# Recognition of a Flavobacteriaceae DUF4252 domain-containing protein by a minibinder

Target, the DUF4252 domain-containing protein: MKYNFLILLLIASLWSCKSGFNISQEENDVDYQIINAFISLRKIKALKKETFEPKSNDSIITQLISSNGLNLFHYNLTEDQQNINFEKIFSKNDIGQIKAEFERLRMRRLDKKRLSRDVKIVSTLDKKGETRMITMPIIVPNKNYVFVYSESISDGDLFCMKMENGKWMPFASFPLWTSD

Starting minibinder: SDAAREIRRRVLREALGLTSPEEQKRFGLNVLRYAFNGAPGSKRDIYTPSIIVKLSPEQLERLRKAAEELEAAGGKARRFAFQLKMVIRANRLL

A model of the two together, with the target as the first chain:
Amino acid sequence: MKYNFLILLLIASLWSCKSGFNISQEENDVDYQIINAFISLRKIKALKKETFEPKSNDSIITQLISSNGLNLFHYNLTEDQQNINFEKIFSKNDIGQIKAEFERLRMRRLDKKRLSRDVKIVSTLDKKGETRMITMPIIVPNKNYVFVYSESISDGDLFCMKMENGKWMPFASFPLWTSD
Amino acid sequence: SDAAREIRRRVLREALGLTSPEEQKRFGLNVLRYAFNGAPGSKRDIYTPSIIVKLSPEQLERLRKAAEELEAAGGKARRFAFQLKMVIRANRLL
Repeated sequence: MKYNFLILLLIASLWSCKSGFNISQEENDVDYQIINAFISLRKIKALKKETFEPKSNDSIITQLISSNGLNLFHYNLTEDQQNINFEKIFSKNDIGQIKAEFERLRMRRLDKKRLSRDVKIVSTLDKKGETRMITMPIIVPNKNYVFVYSESISDGDLFCMKMENGKWMPFASFPLWTSD
Repeated sequence: SDAAREIRRRVLREALGLTSPEEQKRFGLNVLRYAFNGAPGSKRDIYTPSIIVKLSPEQLERLRKAAEELEAAGGKARRFAFQLKMVIRANRLL
């Protein structure tokens, strides 16, 4: 009887490992679906290979992620053109998770094979500001909303997309800083 | 537009003395932090970044004129105009 228990533990271990691999691939597929939608909506021609990782100055961005901050600073990208009330969309828990995900962002290397064929991958931000460095997507808990922060040499913004009818649609942008 | 970009360049470099992209990014983020924490209706004016205050009357007048031009230009130019108005407000309150 003790050997049957050990065999069950071994099977469970193998199943858990296999399951973890499949979940990681599915999450990676969702991330690149969102990134490719973002590329298309923002008409991005070039991406920096390394993704954005927040530094100490960027902690200000997480402070702006609140219902009040999102309401105050958004540019509505929907056809409705009325102000969006993010308090009606995101709970306090949702806001807390978005902040935590932003703070946990670490540099990743984008896989060119998973990106739109029309975008170039480059090593540096160009002086003309045509190249952007992006975050991995920040998926809100219900998965109908996603945030991507991106910056060029000359601007930085937070961008929100909403899933509608199987397609990521522009929802709001939050211009954060501009340089010359 | 090219006109709005030129106004932004003159304000950042010439009126504010911010000549590097890093300085300009830090300025923009601190203006937004002030706008969030020091905006009307906030009970806490507890954070006023030093980088956006201590402007001379001449600097403030240049910012005010630039904000008016950017508002008239419309579109995305209004985003920088808003930031300039927040800087002017921060200096008036100190």

All structures and binding changes described here come from computer predictions for each variant, and none has been measured.

## Around the target's C-terminal segment

The first variant combines two replacements in the binder, K to Y at position 25 and R to F at position 79, which together are predicted to impair binding severely. In the starting design, K25 on helix 2 forms salt bridges with the target's D58 and E151 and lies against W177, while R79 on helix 4 rests on the target's Y75 and P175. The variant cannot be placed reliably on the target. Tyrosine cannot form those salt bridges, a plausible cause of the loss, but the two replacements are not separated here. The starting design remains the current lead.

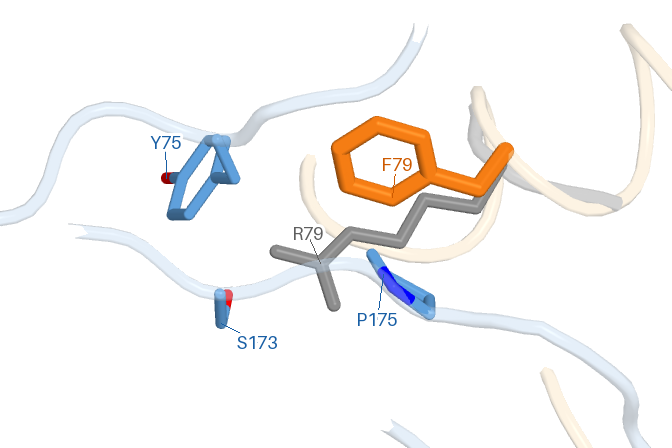
R to F at position 79, overlaid on the earlier pose, with the old side chain in gray, the new one in orange and target residues Y75, S173 and P175 in blue. Each close-up shows one of several predicted models, with close polar atoms joined by dashes; the text counts only contacts that most of the models share.

Carrying L to M at position 32, the binder forms a weaker predicted interaction than the current lead does. L32 projects from helix 2 onto the target's F73 and L176, and with methionine no dependable binding arrangement emerges. Both side chains are hydrophobic, so the compact, branched leucine may simply fit better in this setting.

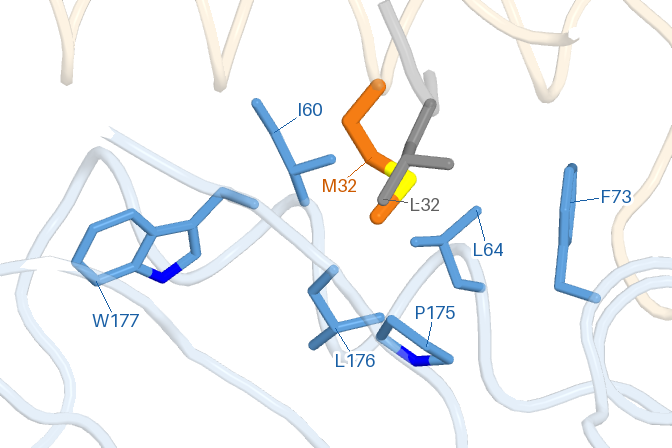
L to M at position 32, overlaid on the earlier pose, among target residues including L64, F73 and L176.

Introduced into the current lead, R to A at position 26 produces a computed loss in binding. This helix 2 arginine only grazes the target's N57, yet the alanine variant has no well-defined placement. So marginal a contact does not explain the result.

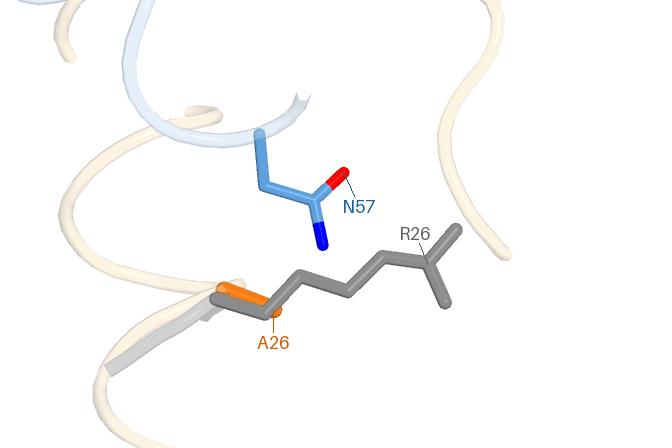
R to A at position 26, beside target residue N57.

Predicted affinity following R to F at position 8 and Q to E at position 24 turns out much lower. R8 on helix 1 leans on the target's T178. Q24 on helix 2 touches the target's S179 and hydrogen-bonds to both the backbone and side chain of D180. The new complex is too uncertain to inspect, but glutamate would remove a hydrogen-bond donor and put a negative charge beside an aspartate. Either replacement could be responsible.

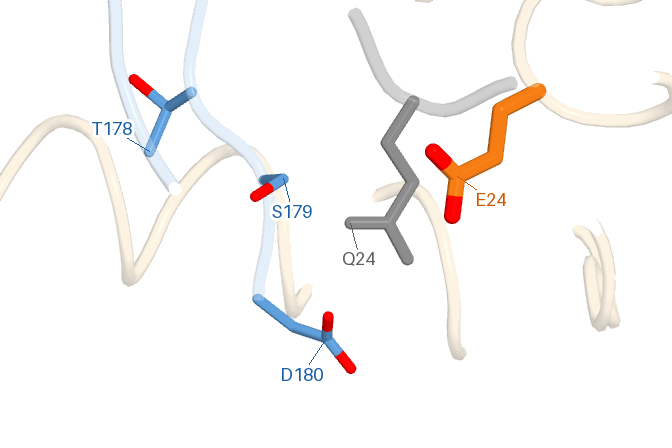
Q to E at position 24, overlaid on the earlier pose, with target residues T178, S179 and D180.

For R to E at position 79, the predicted binding outlook is negative. Arginine lies along the target's Y75 and P175, whereas the glutamate variant yields no trustworthy contacts. A shorter, negatively charged side chain probably covers these rings less well.

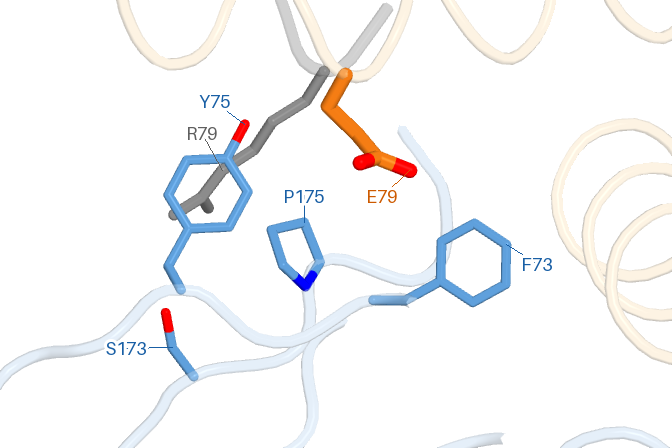
R to E at position 79, with target residues F73, Y75, S173 and P175.

## The surface around the target's F73

Replacing L with R at position 32 is expected to impair binding. Leucine sits against the target's nonpolar F73 and L176, and the arginine variant finds no settled position. The likely difficulty is the cost of withdrawing a charged group from water into a hydrophobic contact.

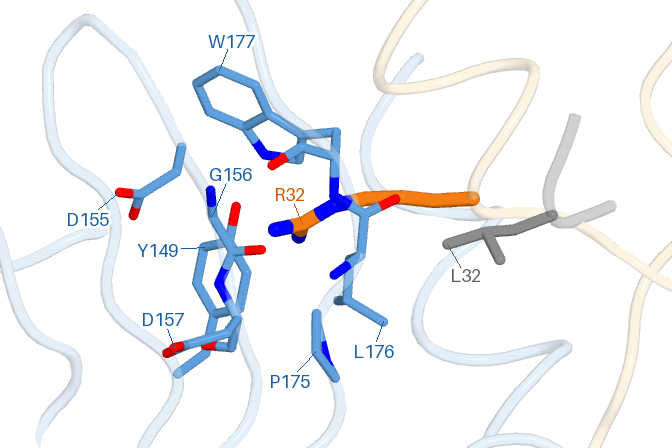
L to R at position 32, overlaid on the earlier pose, near target residues including Y149, D155, D157 and L176.

Carrying F to W at position 82, the binder forms a stronger modelled interaction than the current lead does. Both the old and new rings reach from helix 4 to the target's F73. With the partner unchanged, a reasonable inference is that the broader indole covers it more fully. This variant becomes the current lead, and W82 is carried forward.

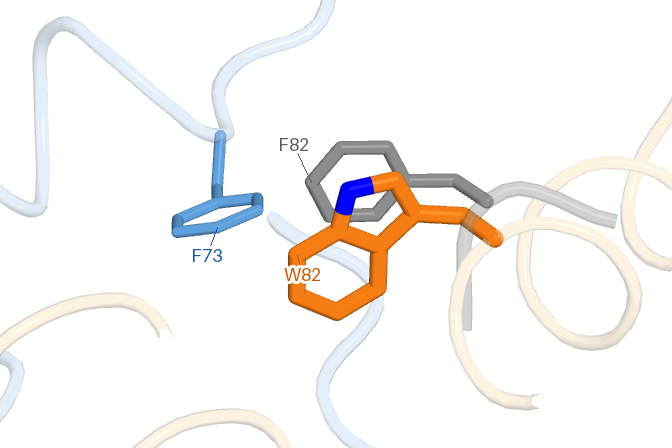
F to W at position 82, with target residue F73.

Introduced into this new lead, L to M at position 32 produces a large predicted loss in binding. Leucine still meets the target's F73 and L176, and methionine again leaves the complex poorly defined. W82 alone evidently does not make the site receptive to the more flexible side chain, so leucine stays.

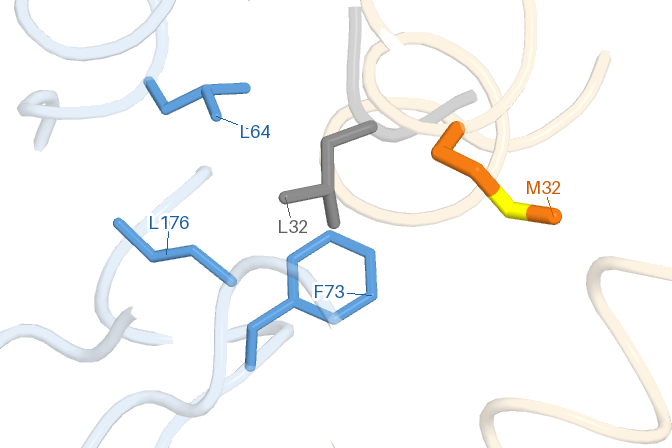
L to M at position 32, overlaid on the earlier pose, with target residues L64, F73 and L176.

## A binder loop and the faces of helices 1 and 2

Computed affinity following S to T at position 50 turns out much lower. S50 lies in a binder loop with no persistent contact to the target, and the threonine variant cannot be positioned with confidence. The contacts offer no explanation, although an effect of the added branch on loop shape is conceivable.

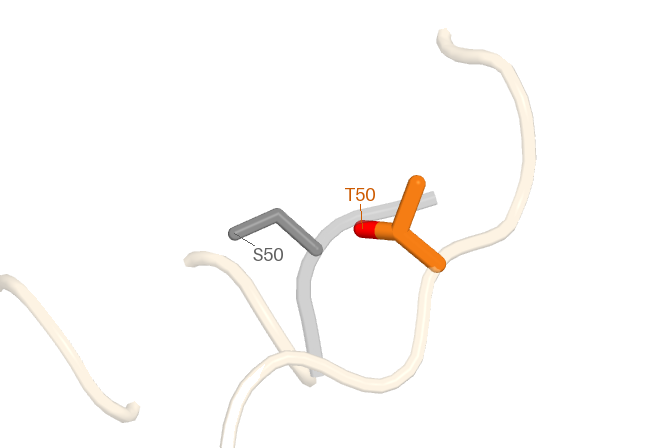
S to T at position 50, overlaid on the earlier pose, with no target residue near enough to draw.

For L to Y at position 12, the modelled binding outlook is positive. Leucine on helix 1 touches only the target's S179. Tyrosine keeps that contact, extends it to T178 and hydrogen-bonds to the T178 backbone. A ring tipped with a hydroxyl seems well suited to this polar stretch, since it supplies both packing surface and a partner for the main chain. Y12 joins W82 in the current lead.

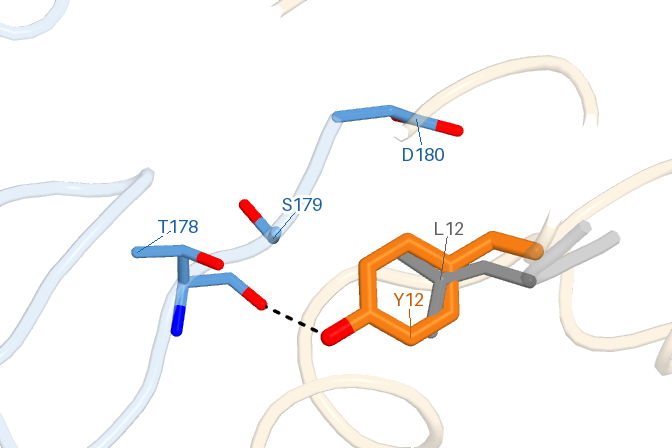
L to Y at position 12, with target residues T178, S179 and D180.

Replacing R with P at position 33 is predicted to impair binding greatly. R33 lies against the target's I60, and the proline variant gives no credible complex. Proline lacks the backbone NH needed for helical hydrogen bonding, so it probably distorts helix 2 and disturbs neighbouring contacts as well.

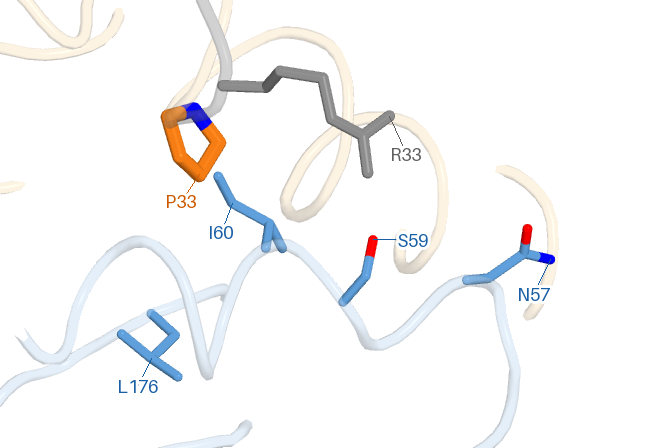
R to P at position 33, overlaid on the earlier pose, with target residues N57, S59, I60 and L176.

Carrying R to F at position 8 alone, the binder forms a far weaker predicted interaction than the current lead does. In that lead, R8 hydrogen-bonds to the backbone of the target's S179. The variant's placement is uncertain, but a phenyl ring cannot supply such a bond. This replacement may therefore also have contributed to the earlier loss when paired with E24.

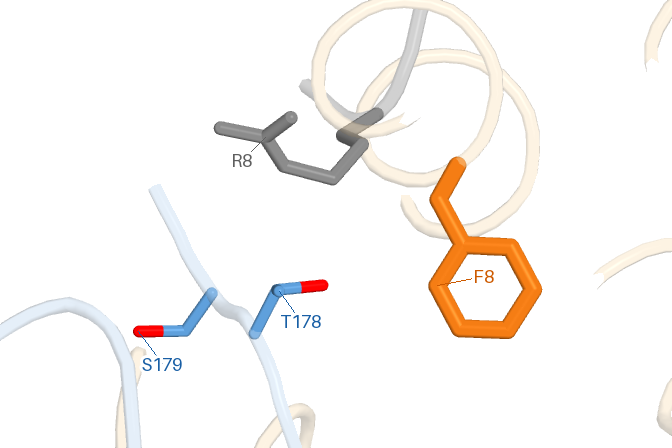
R to F at position 8, with target residues T178 and S179.

Introduced into the current lead, R to Q at position 8 produces essentially no net change in computed binding. Glutamine trades the bond to the target's S179 backbone for one to T178, and the binder's P21 gains contact with the target's I153. Set beside the phenylalanine result, this suggests that hydrogen bonding matters more here than positive charge. The current lead keeps R8.

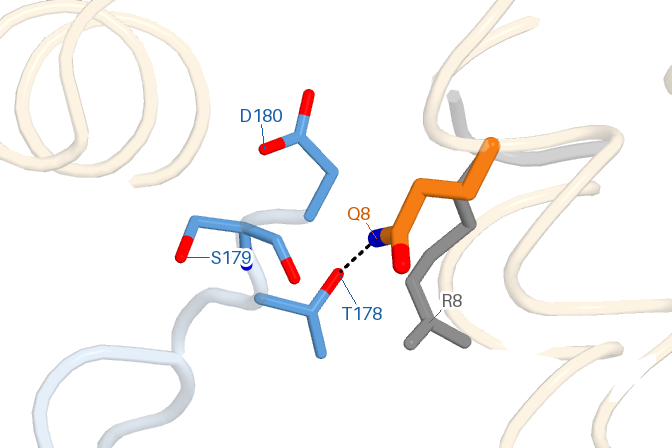
R to Q at position 8, with target residues T178, S179 and D180.

## The target's helical face and the adjoining aromatic patch

Predicted affinity following L to E at position 29 turns out lower. L29 on helix 2 spans the target's I60 and W177, while glutamate retains only I60. The binder's L32 picks up contact with I60, but its K25 loses the salt bridge to the target's D58. A carboxylate appears ill suited to this hydrophobic site and may also repel the nearby D58. Leucine is retained.

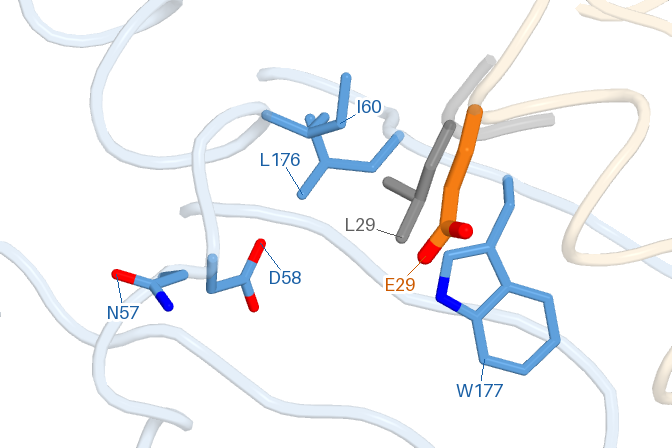
L to E at position 29, with target residues N57, D58, I60, L176 and W177.

For F to Q at position 36, the computed binding outlook is strongly positive. Phenylalanine on helix 2 rests on the target's G69 and F73. Glutamine stays against G69 and hydrogen-bonds to the target's S66 and the backbone of Q63, while its own backbone bonds to N68. The binder's W82 also gains contact with the target's L72. The amide probably satisfies polar groups that the ring could not, at the border of an otherwise hydrophobic surface. Q36 passes into the current lead alongside Y12 and W82.

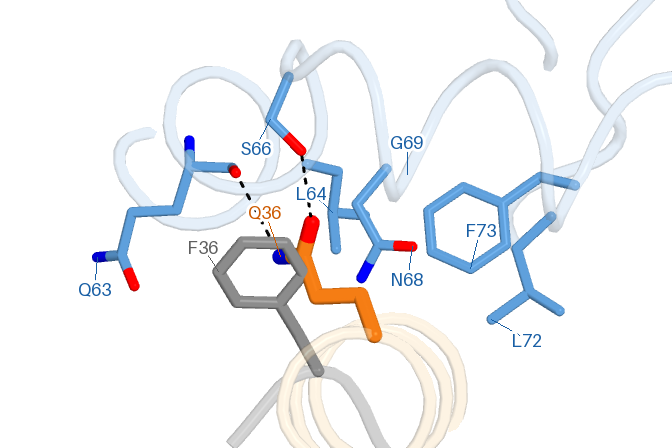
F to Q at position 36, among target residues including Q63, S66, N68, G69 and F73.

Together, L to M at position 32 and R to F at position 79 are predicted to improve binding. In the current lead, L32 touches the target's L64, F73 and L176, while R79 rests on P175 and hydrogen-bonds to the backbones of F73 and P175. In the variant, M32 lies against the target's L64 and L72. F79 nestles among the target's F73, Y75, P175, L176 and W177, and its backbone bonds to Y75.

Other contacts shift too. The binder gains hydrogen bonds from R8 to the target's T178 and from the G75 backbone to the target's Y75, and its A35 meets the target's L72. It gives up the K25 salt bridge to the target's D58, along with the bonds from R33 to the target's Q63 and from the Q36 backbone to the target's N68.

M32 has fared poorly alone, as has F79 alongside Y25. Here phenylalanine may take over the F73 and L176 surface that position 32 vacates. However, Y12 and Q36 are now present too, and neither replacement is tested singly in this background, so neither can take the credit. Both are kept.

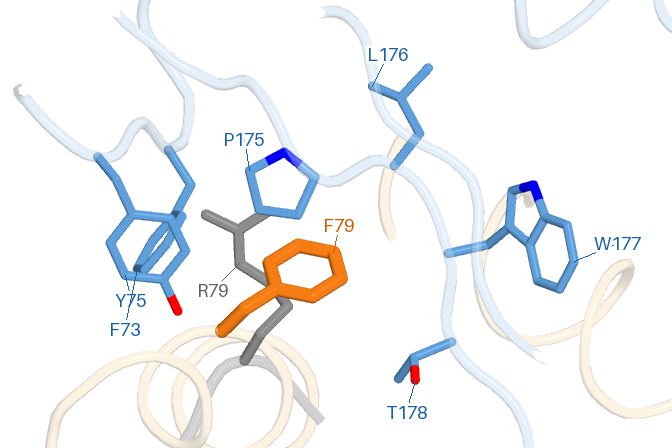
R to F at position 79, with target residues F73, Y75, P175, L176, W177 and T178.

## The interface as a whole

The best design overall carries Y12, M32, Q36, F79 and W82. Its complex is modelled with confidence, and its predicted binding is far better than that of the starting design.

Final sequence: SDAAREIRRRVYREALGLTSPEEQKRFGLNVMRYAQNGAPGSKRDIYTPSIIVKLSPEQLERLRKAAEELEAAGGKARFFAWQLKMVIRANRLL

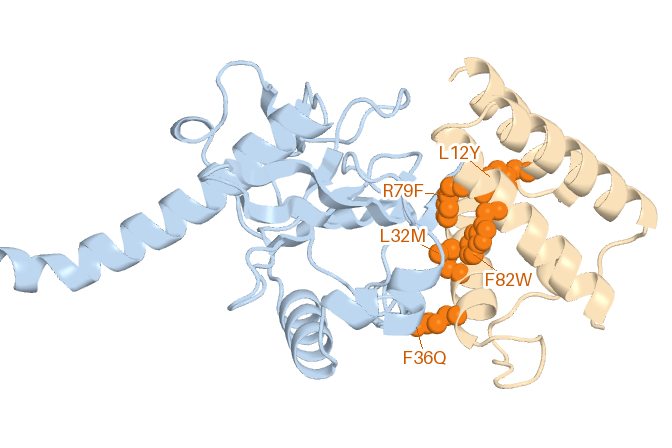
The whole final complex, with the target in pale blue, the binder in pale orange and side chains that differ from the start as orange spheres.

The predictions favor a hydrophobic centre bordered by polar contacts. In the centre, the binder's L29 covers the target's I60, I61, L176 and W177, and a large aromatic side chain at position 82 covers the target's L72 and F73. Position 32 suits a nonpolar side chain chosen with its surroundings in mind: leucine in the earlier designs with R79, or methionine in the final setting, where F79 fills the patch between the target's F73 and W177.

At the borders, the favored side chains form hydrogen bonds. These are glutamine at position 36 for the target's Q63 and S66, and tyrosine at position 12 with arginine or glutamine at position 8 for the target's T178 and S179. The final design also retains R13 and Q24 against the target's D180, and K25 against its E151, although no variant isolates their contributions.

The predictions disfavor the charged replacements tried at positions 29 and 32, glutamate at 79, phenylalanine at 8 and proline at 33 within helix 2. They also favor keeping the binder's R26 and S50, whose replacements lower computed binding even though these residues have little or no contact with the target.